The target was a DNA-binding protein from Gammaproteobacteria, possibly just one domain of it.

Target sequence: MMKKQRSNLKRDIRLKSMTPEELASHLNVSERTLAKWRSIGHPNIPYMKVGRCVRYNISDLEDYLAKHTINNVEV

Starting minibinder: QLKSLSKAQQIQFHGYLILEGRAKGITDSEEIDREIPNMSSSELAERFRTFMQNYGTIDAAFDEYDAEEAAKAAAKANQ

Structure prediction before any mutation:
Amino acid sequence: MMKKQRSNLKRDIRLKSMTPEELASHLNVSERTLAKWRSIGHPNIPYMKVGRCVRYNISDLEDYLAKHTINNVEV
Amino acid sequence: QLKSLSKAQQIQFHGYLILEGRAKGITDSEEIDREIPNMSSSELAERFRTFMQNYGTIDAAFDEYDAEEAAKAAAKANQ
């Protein structure tokens, strides 16, 4: 087993995910709203826990949003 | 030129539809998710305009929902 693989995994997580603060800013919602959505379970935005910290995988988020397209018309 | 809603708008609107259903007593959020594909583009646009006019953000909608739930809890505690 190569030691470099552990370093690459940590970098991949950091580069491929967002904190709740980052996602809240991206979606123009509060972190409180993200916490409520996690508690309610809908919208069921995929997330992971690393210890006590929450992370949102960017690829999983994009797949979720593509599946739940609601409106293609700008008002 | 037609443009889709931004990802931020889509997820906030989805959250609004879920919250609206819960306020009406629909606690099975999967039921709401199943009905969204059956809504016409015109109906979704009308529902979205109403969301924006009444609240503007999902945070504002949650503020009202939480206030209503707190009032219900206070009333029940006094019984």

All structures and outcomes here were computed, and none was measured in the lab.

## Variant 1: position 49

The binder swap p.Arg49Met left predicted binding essentially unchanged. Neither arginine nor methionine made a lasting contact with the target from this spot in helix 3, which probably explains why the charge mattered so little. The starting design remained the reference, the best so far.

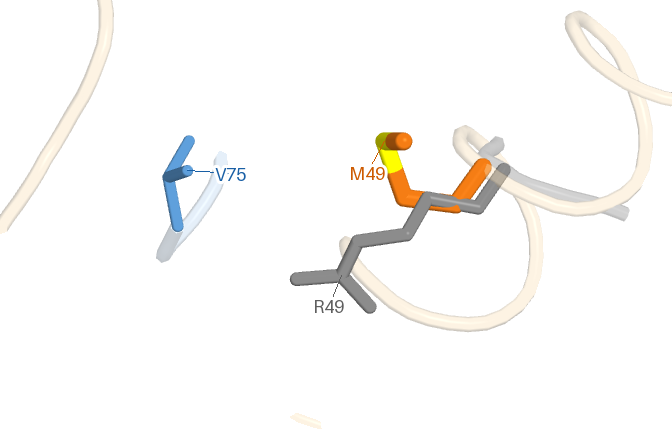
Close-up of p.Arg49Met with target Val75, showing the old side chain in gray, the new one in orange and the target in blue. Only one of the repeated predictions is pictured each time, with dashes for its possible hydrogen bonds; the text counts only contacts that most of the models share.

## Variant 2: positions 12 and 44

Combining p.Gln12Tyr and p.Leu44Asn gave a large predicted loss, and the complex could not be modelled reliably. In the reference, Gln12 in binder helix 1 hydrogen-bonded to the backbone of target Leu27 and Asn28 and rested against Val29. Leu44 in binder helix 3 lay against target Ile70. A bulky ring could have disrupted the first site, or a polar amide the second.

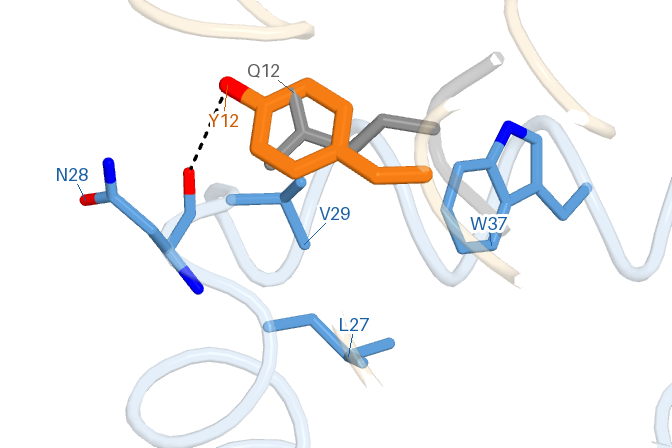
The p.Gln12Tyr swap beside target Leu27, Asn28, Val29 and Trp37.

## Variant 3: position 12

On its own, p.Gln12His was predicted to diminish binding sharply, with no trustworthy binding mode. Histidine can form hydrogen bonds, but its rigid ring probably could not reach the backbone of target Leu27 and Asn28 as glutamine's flexible amide had. Polarity alone did not seem to be enough.

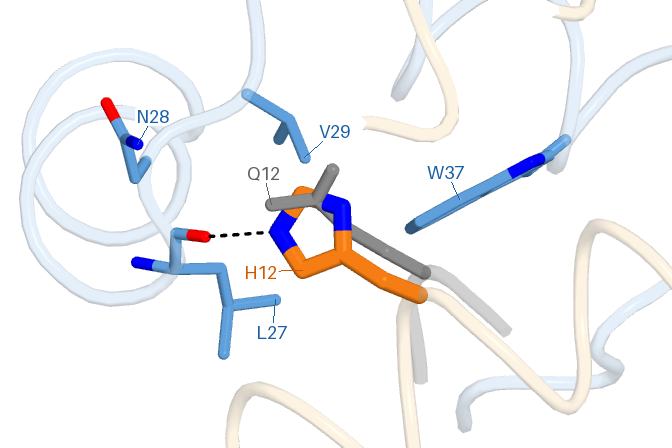
The p.Gln12His swap with target Leu27, Asn28, Val29 and Trp37.

## Variant 4: position 7

With p.Lys7Arg in helix 1, the modelled interface deteriorated. Arginine kept lysine's salt bridge to target Glu62 and its packing against Leu65, and binder Ile11 even picked up target Tyr64. These contacts did not explain the loss, and the swap was dropped.

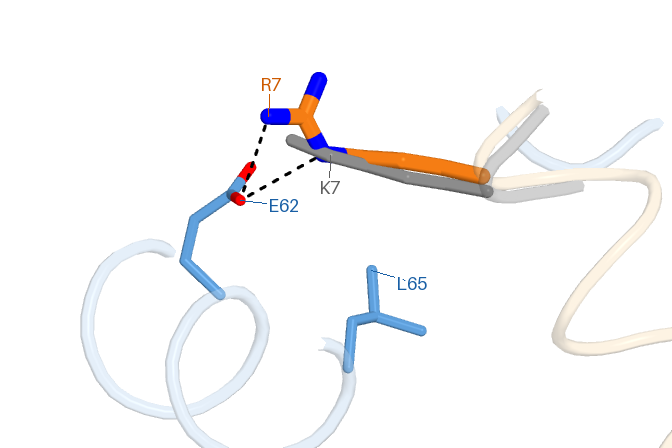
The p.Lys7Arg swap next to target Glu62 and Leu65.

## Variant 5: position 66

The helix 4 swap p.Asp66Glu produced a predicted loss. The salt bridge to target Lys36 survived, and binder Ile11 gained target Tyr64. However, binder Leu5 stopped packing against target Asn71, and binder Glu30 came away from target His42. The longer acid may have nudged the binder slightly to keep its salt bridge.

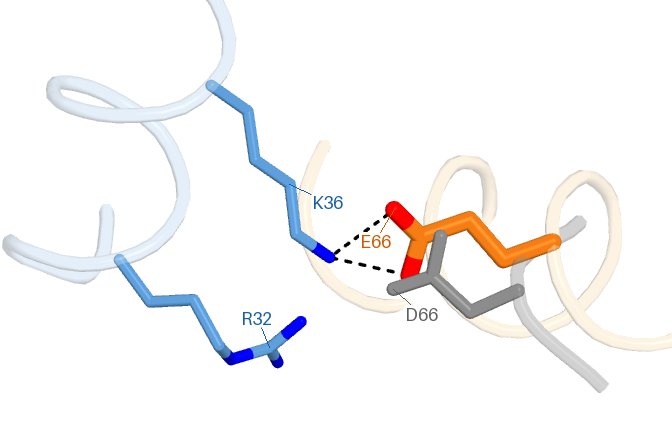
The p.Asp66Glu swap near target Arg32 and Lys36.

## Variant 6: positions 3 and 45

Together, p.Lys3Gly and p.Ala45Lys made little difference to predicted binding, so the reference stayed. Lys3 in the binder's N-terminal strand had paired backbone to backbone with target Val73. That pairing vanished with glycine, as did binder Leu5's backbone bond and packing with target Asn71. Position 45 in helix 3 had no stable contact before or after. Glycine tends to loosen strands, and the neutral result suggested that this one had been contributing little.

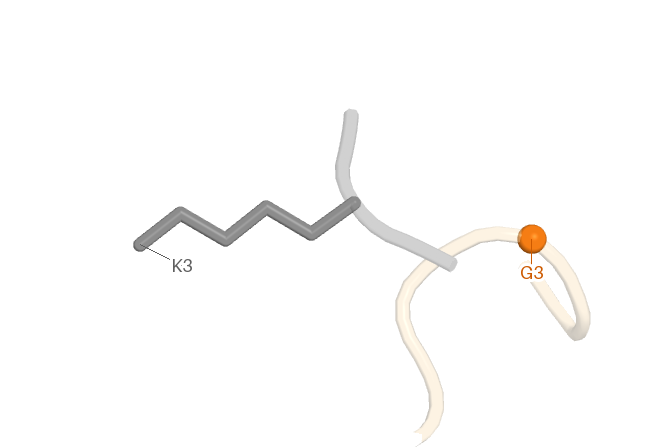
The p.Lys3Gly swap, with the old binder laid onto the new pose and no target residue close enough to be drawn.

## Variant 7: positions 11 and 22

The pair p.Ile11Leu and p.Arg22Asp was predicted to diminish binding greatly and left the binder's placement uncertain. Both sat in helix 1. Ile11 had nestled among target Leu27, Trp37, Pro43, Ile45 and Leu65, while Arg22 had leaned on target Ile40. One swap reshaped a hydrophobic anchor and the other shortened a side chain and reversed its charge, so either could have been responsible.

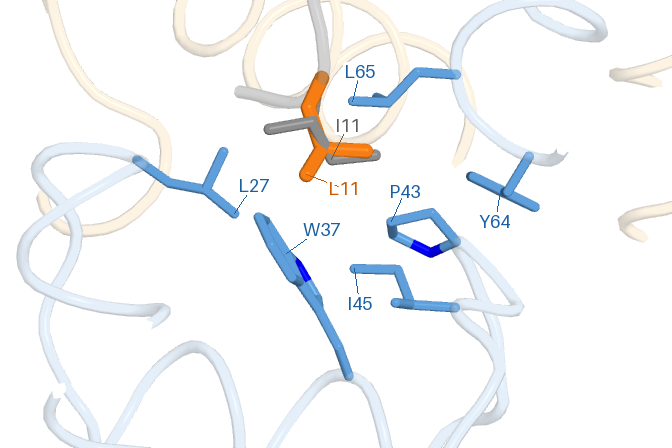
The p.Ile11Leu swap among target Leu27, Trp37, Pro43, Ile45, Tyr64 and Leu65.

## Variant 8: positions 30 and 59

After p.Glu30Asn and p.Asp59Tyr, the modelled interface deteriorated severely, with no dependable pose. Glu30 in binder helix 2 had touched target His42. Asp59 in helix 4 had lain against target Val29 and Ser30, hydrogen-bonding to Ser30's backbone and to the side chains of Ser30 and Thr33. A small carboxylate suits such a cluster of donors far better than tyrosine does, although this variant did not isolate that swap.

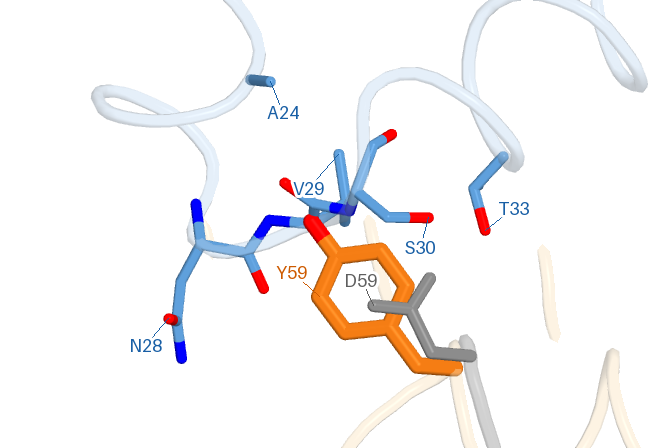
The p.Asp59Tyr swap, laid onto the earlier design's pose, with target Ala24, Asn28, Val29, Ser30 and Thr33.

## Variant 9: positions 12 and 66

Pairing p.Gln12Phe with p.Asp66Glu led to a large predicted loss and no credible complex. Glu66 alone had cost less and still bridged to target Lys36. The extra damage therefore probably came from phenylalanine, whose side chain cannot hydrogen-bond to the backbone of target Leu27 and Asn28.

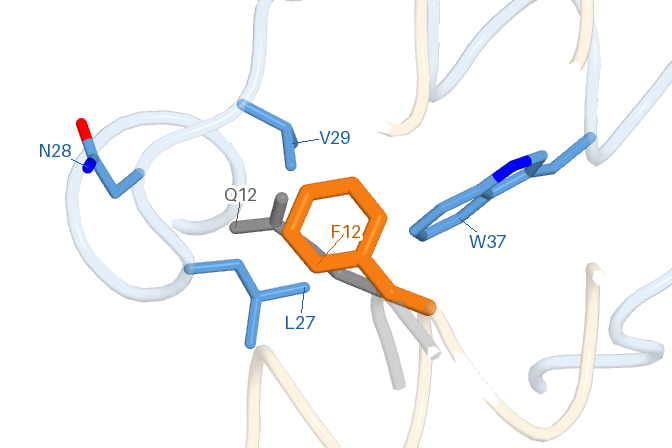
The p.Gln12Phe swap beside target Leu27, Asn28, Val29 and Trp37.

## Variant 10: position 22

The single swap p.Arg22Val was predicted to diminish binding substantially. Valine lost arginine's contact with target Ile40, and binder Ile58 parted from target Thr33. New packing between binder Leu2 and target Asn72, and a hydrogen bond from binder Ser29 to target His42, did not compensate. Arginine's reach may have mattered, since the similarly short aspartate had also appeared in a heavy loss. Valine is a poor helix former, too.

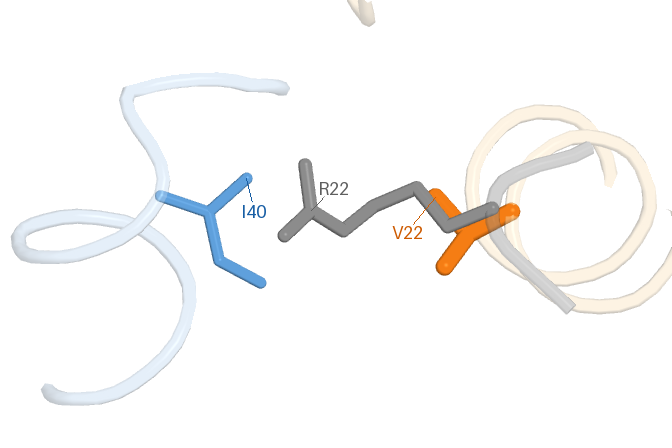
The p.Arg22Val swap with target Ile40.

## Variant 11: positions 7 and 12

For p.Lys7Asn with p.Gln12Leu, the result was a steep predicted loss, and no pose could be trusted. Asparagine lacked the charge for Lys7's salt bridge to target Glu62. Leucine, though close to glutamine in size, had no polar tip for the backbone of target Leu27 and Asn28. Their separate costs remained unknown.

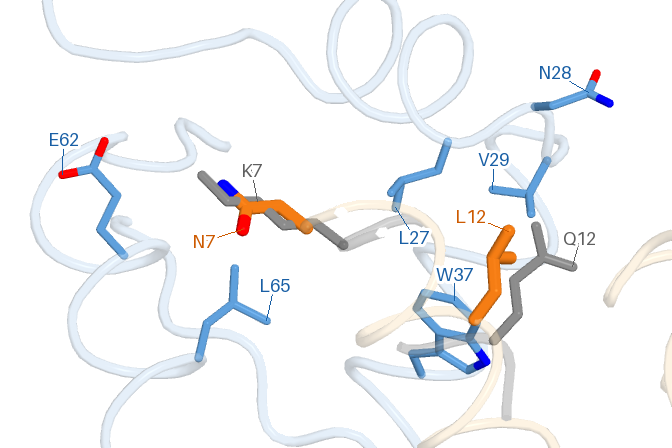
The p.Gln12Leu and p.Lys7Asn swaps with target Leu27, Asn28, Val29, Trp37, Glu62 and Leu65.

## Variant 12: positions 4 and 49

Introducing p.Ser4Arg and p.Arg49Glu was predicted to boost binding, and this variant became the reference. Position 4 in the binder strand only grazed target Asn71 and Asn72 with either side chain, and position 49 still had no lasting contact. The contacts thus offered no explanation, and neither swap could be credited separately.

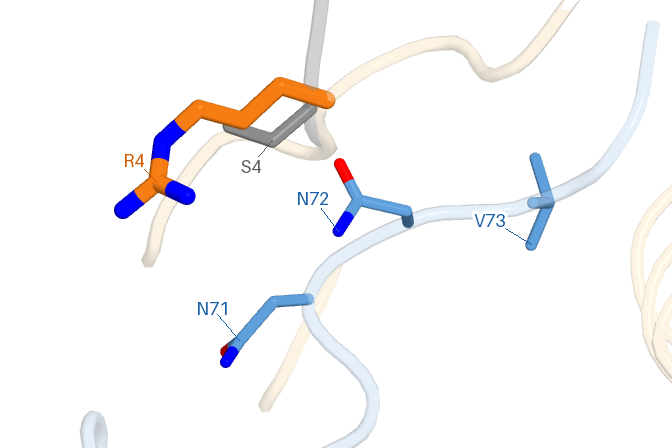
The p.Ser4Arg swap near target Asn71, Asn72 and Val73.

## Variant 13: position 3

With p.Lys3Ile, the modelled interface improved greatly, and the swap was carried forward. Like lysine in the preceding reference, isoleucine paired with the backbone of target Val73 and packed against Val75. Binder Asp33 gained a contact with target His42, while binder Ala45 lost one with target Glu74.

Isoleucine is beta-branched and hydrophobic, so it plausibly steadied the strand and suited the neighbouring valines better. That would fit the earlier glycine result if lysine had been doing little for the strand.

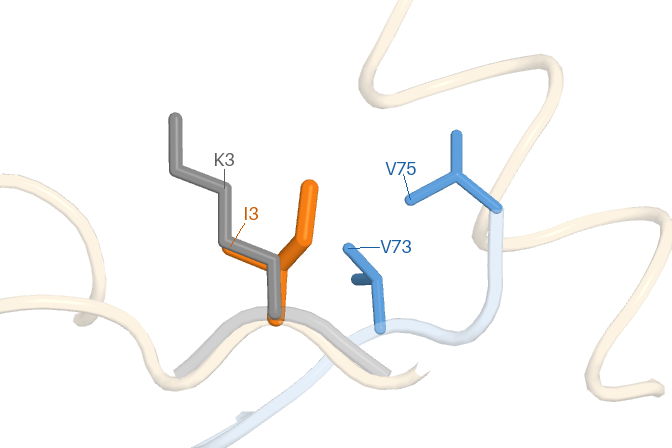
The p.Lys3Ile swap alongside target Val73 and Val75.

## Variant 14: position 11

Made alone, p.Ile11Leu brought a large predicted loss. Leucine touched the same target residues as isoleucine: Leu27, Trp37, Pro43, Ile45 and Leu65. The contacts therefore did not account for the drop, but leucine branches one carbon farther out and may have filled the pocket less well. This swap could also have contributed to the loss in variant 7.

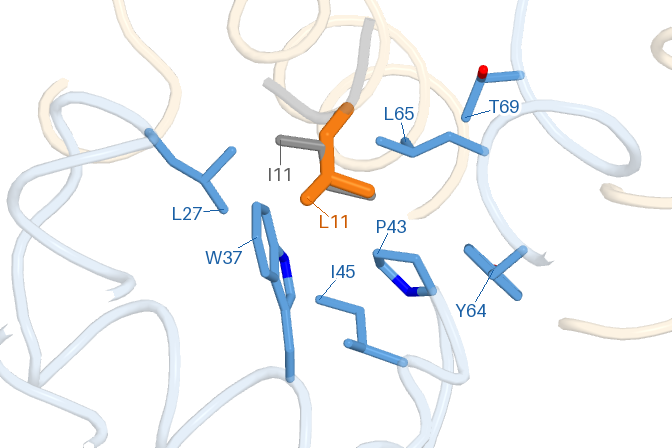
The p.Ile11Leu swap surrounded by target Leu27, Trp37, Pro43, Ile45, Tyr64, Leu65 and Thr69.

## Variant 15: positions 5 and 29

The modelled interface deteriorated badly under p.Leu5Ile and p.Ser29Asp. Leu5, in the loop after the binder strand, had made a backbone bond with target Asn71 and packed against Asn71 and Val73. Isoleucine merely brushed Val73. Position 29 in helix 2 kept its contact with target His42.

The strand also loosened: binder Gln1 lost its backbone bond to target Val75, Leu2 left target Asn72, and Ile3 left Val75. New packing of binder Gln1, Gln10 and Ile18 against target Val75, Thr69 and Pro43, respectively, did not make up for it. The pattern pointed toward position 5 without ruling out Asp29.

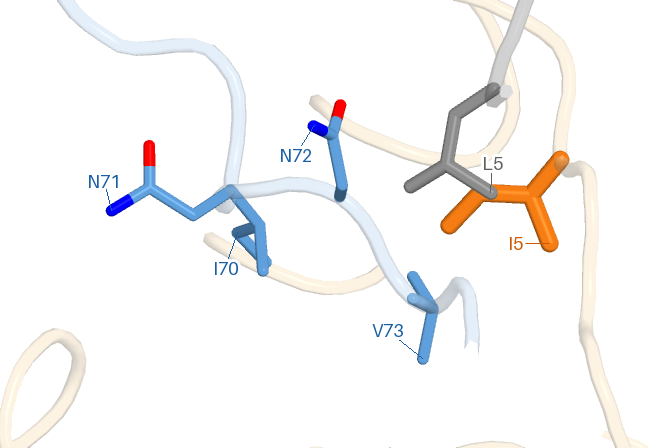
The p.Leu5Ile swap with target Ile70, Asn71, Asn72 and Val73.

## Variant 16: positions 2 and 12

A major predicted loss followed p.Leu2Asn and p.Gln12Trp, and the binder had no reliable placement. Leu2 in the binder strand had rested against target Asn72 and Glu74. Asparagine may have weakened that packing, while tryptophan was probably too bulky to reproduce Gln12's bonds to the target backbone. Every replacement of Gln12 had now coincided with a heavy loss, though only histidine was tried alone.

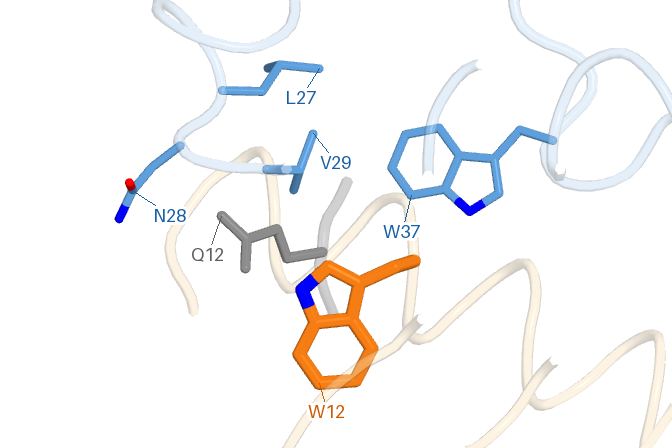
The p.Gln12Trp swap beside target Leu27, Asn28, Val29 and Trp37.

## Variant 17: positions 1 and 10

The swaps p.Gln1Pro and p.Gln10Arg yielded a predicted gain, and both entered the reference. Pro1 kept the backbone bond to target Val75 and added packing against it. In helix 1, Gln10 had hydrogen-bonded to target Thr69 and touched Asn71, whereas Arg10 bonded to Asn71 and lay along both Ile70 and Asn71. Binder Leu2 traded its packing against target Glu74 for a hydrogen bond from its own backbone. Either proline's nonpolar ring or arginine's reach could have tightened the hold on the target's tail.

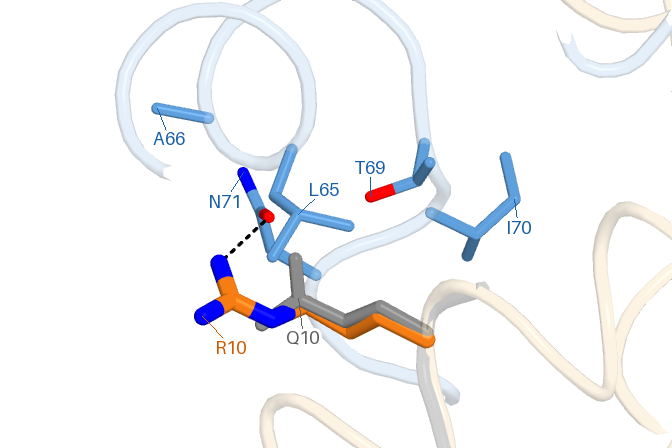
The p.Gln10Arg swap with target Leu65, Ala66, Thr69, Ile70 and Asn71.

## Variant 18: positions 10 and 48

Together, p.Arg10Glu and p.Phe48Tyr were predicted to diminish binding drastically, leaving no convincing pose. Glutamate was shorter than Arg10, opposite in charge and unable to donate a hydrogen bond to target Asn71. Phe48 in binder helix 3 had packed against target Val73, where tyrosine's hydroxyl may have been hard to accommodate. Neither effect was isolated, and the reference stayed.

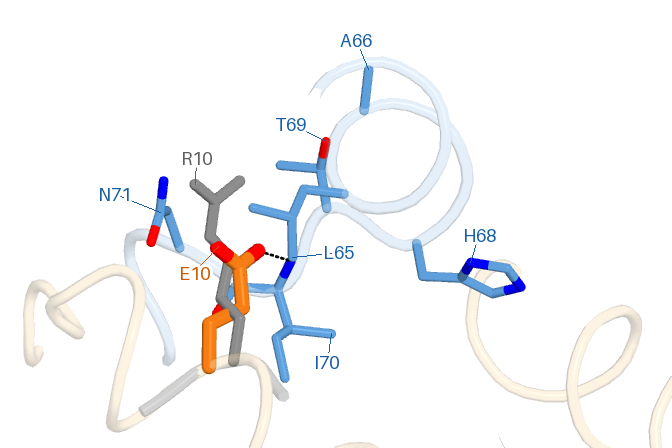
The p.Arg10Glu swap with target Leu65, Ala66, His68, Thr69, Ile70 and Asn71.

## The resulting design

Variant 17 was the best overall, with a confidently modelled interface and a large predicted gain over the start. It carried p.Gln1Pro, p.Lys3Ile, p.Ser4Arg, p.Gln10Arg and p.Arg49Glu.

Final sequence: PLIRLSKAQRIQFHGYLILEGRAKGITDSEEIDREIPNMSSSELAERFETFMQNYGTIDAAFDEYDAEEAAKAAAKANQ

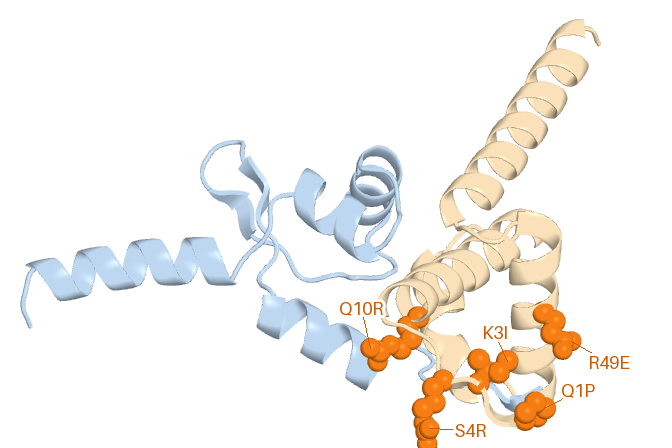
The whole final complex, with the target in pale blue, the binder in pale orange and the side chains that differ from the start as orange spheres.

## What the predictions favored

In binder helix 1, the predictions favored isoleucine at position 11 for the hydrophobic pocket around target Leu27 and Trp37, and glutamine at 12 for the backbone of target Leu27 and Asn28. Lysine was preferred to arginine at 7, opposite target Glu62. Arginine was preferred to valine at 22, although its contact with target Ile40 was absent from the final model.

In binder helix 4, aspartate at 66 suited target Lys36 better than glutamate did. Asp59 bonded to target Ser30 and Thr33 but was never changed alone. Ile58 and Phe62 covered target Trp37 and were never varied.

The gains all included swaps in the binder's N-terminal strand, which paired with the target's tail from Asn71 to Val75. Isoleucine at 3 had the clearest support. Pro1, Arg4, Arg10 and Glu49 were favored only in pairs, and Leu5 and Phe48 looked worth keeping on similarly indirect evidence.

The predictions argued against rings or purely hydrophobic side chains at binder position 12, short ones at 22, and assuming that a conservative swap was safe at 7, 11 or 66.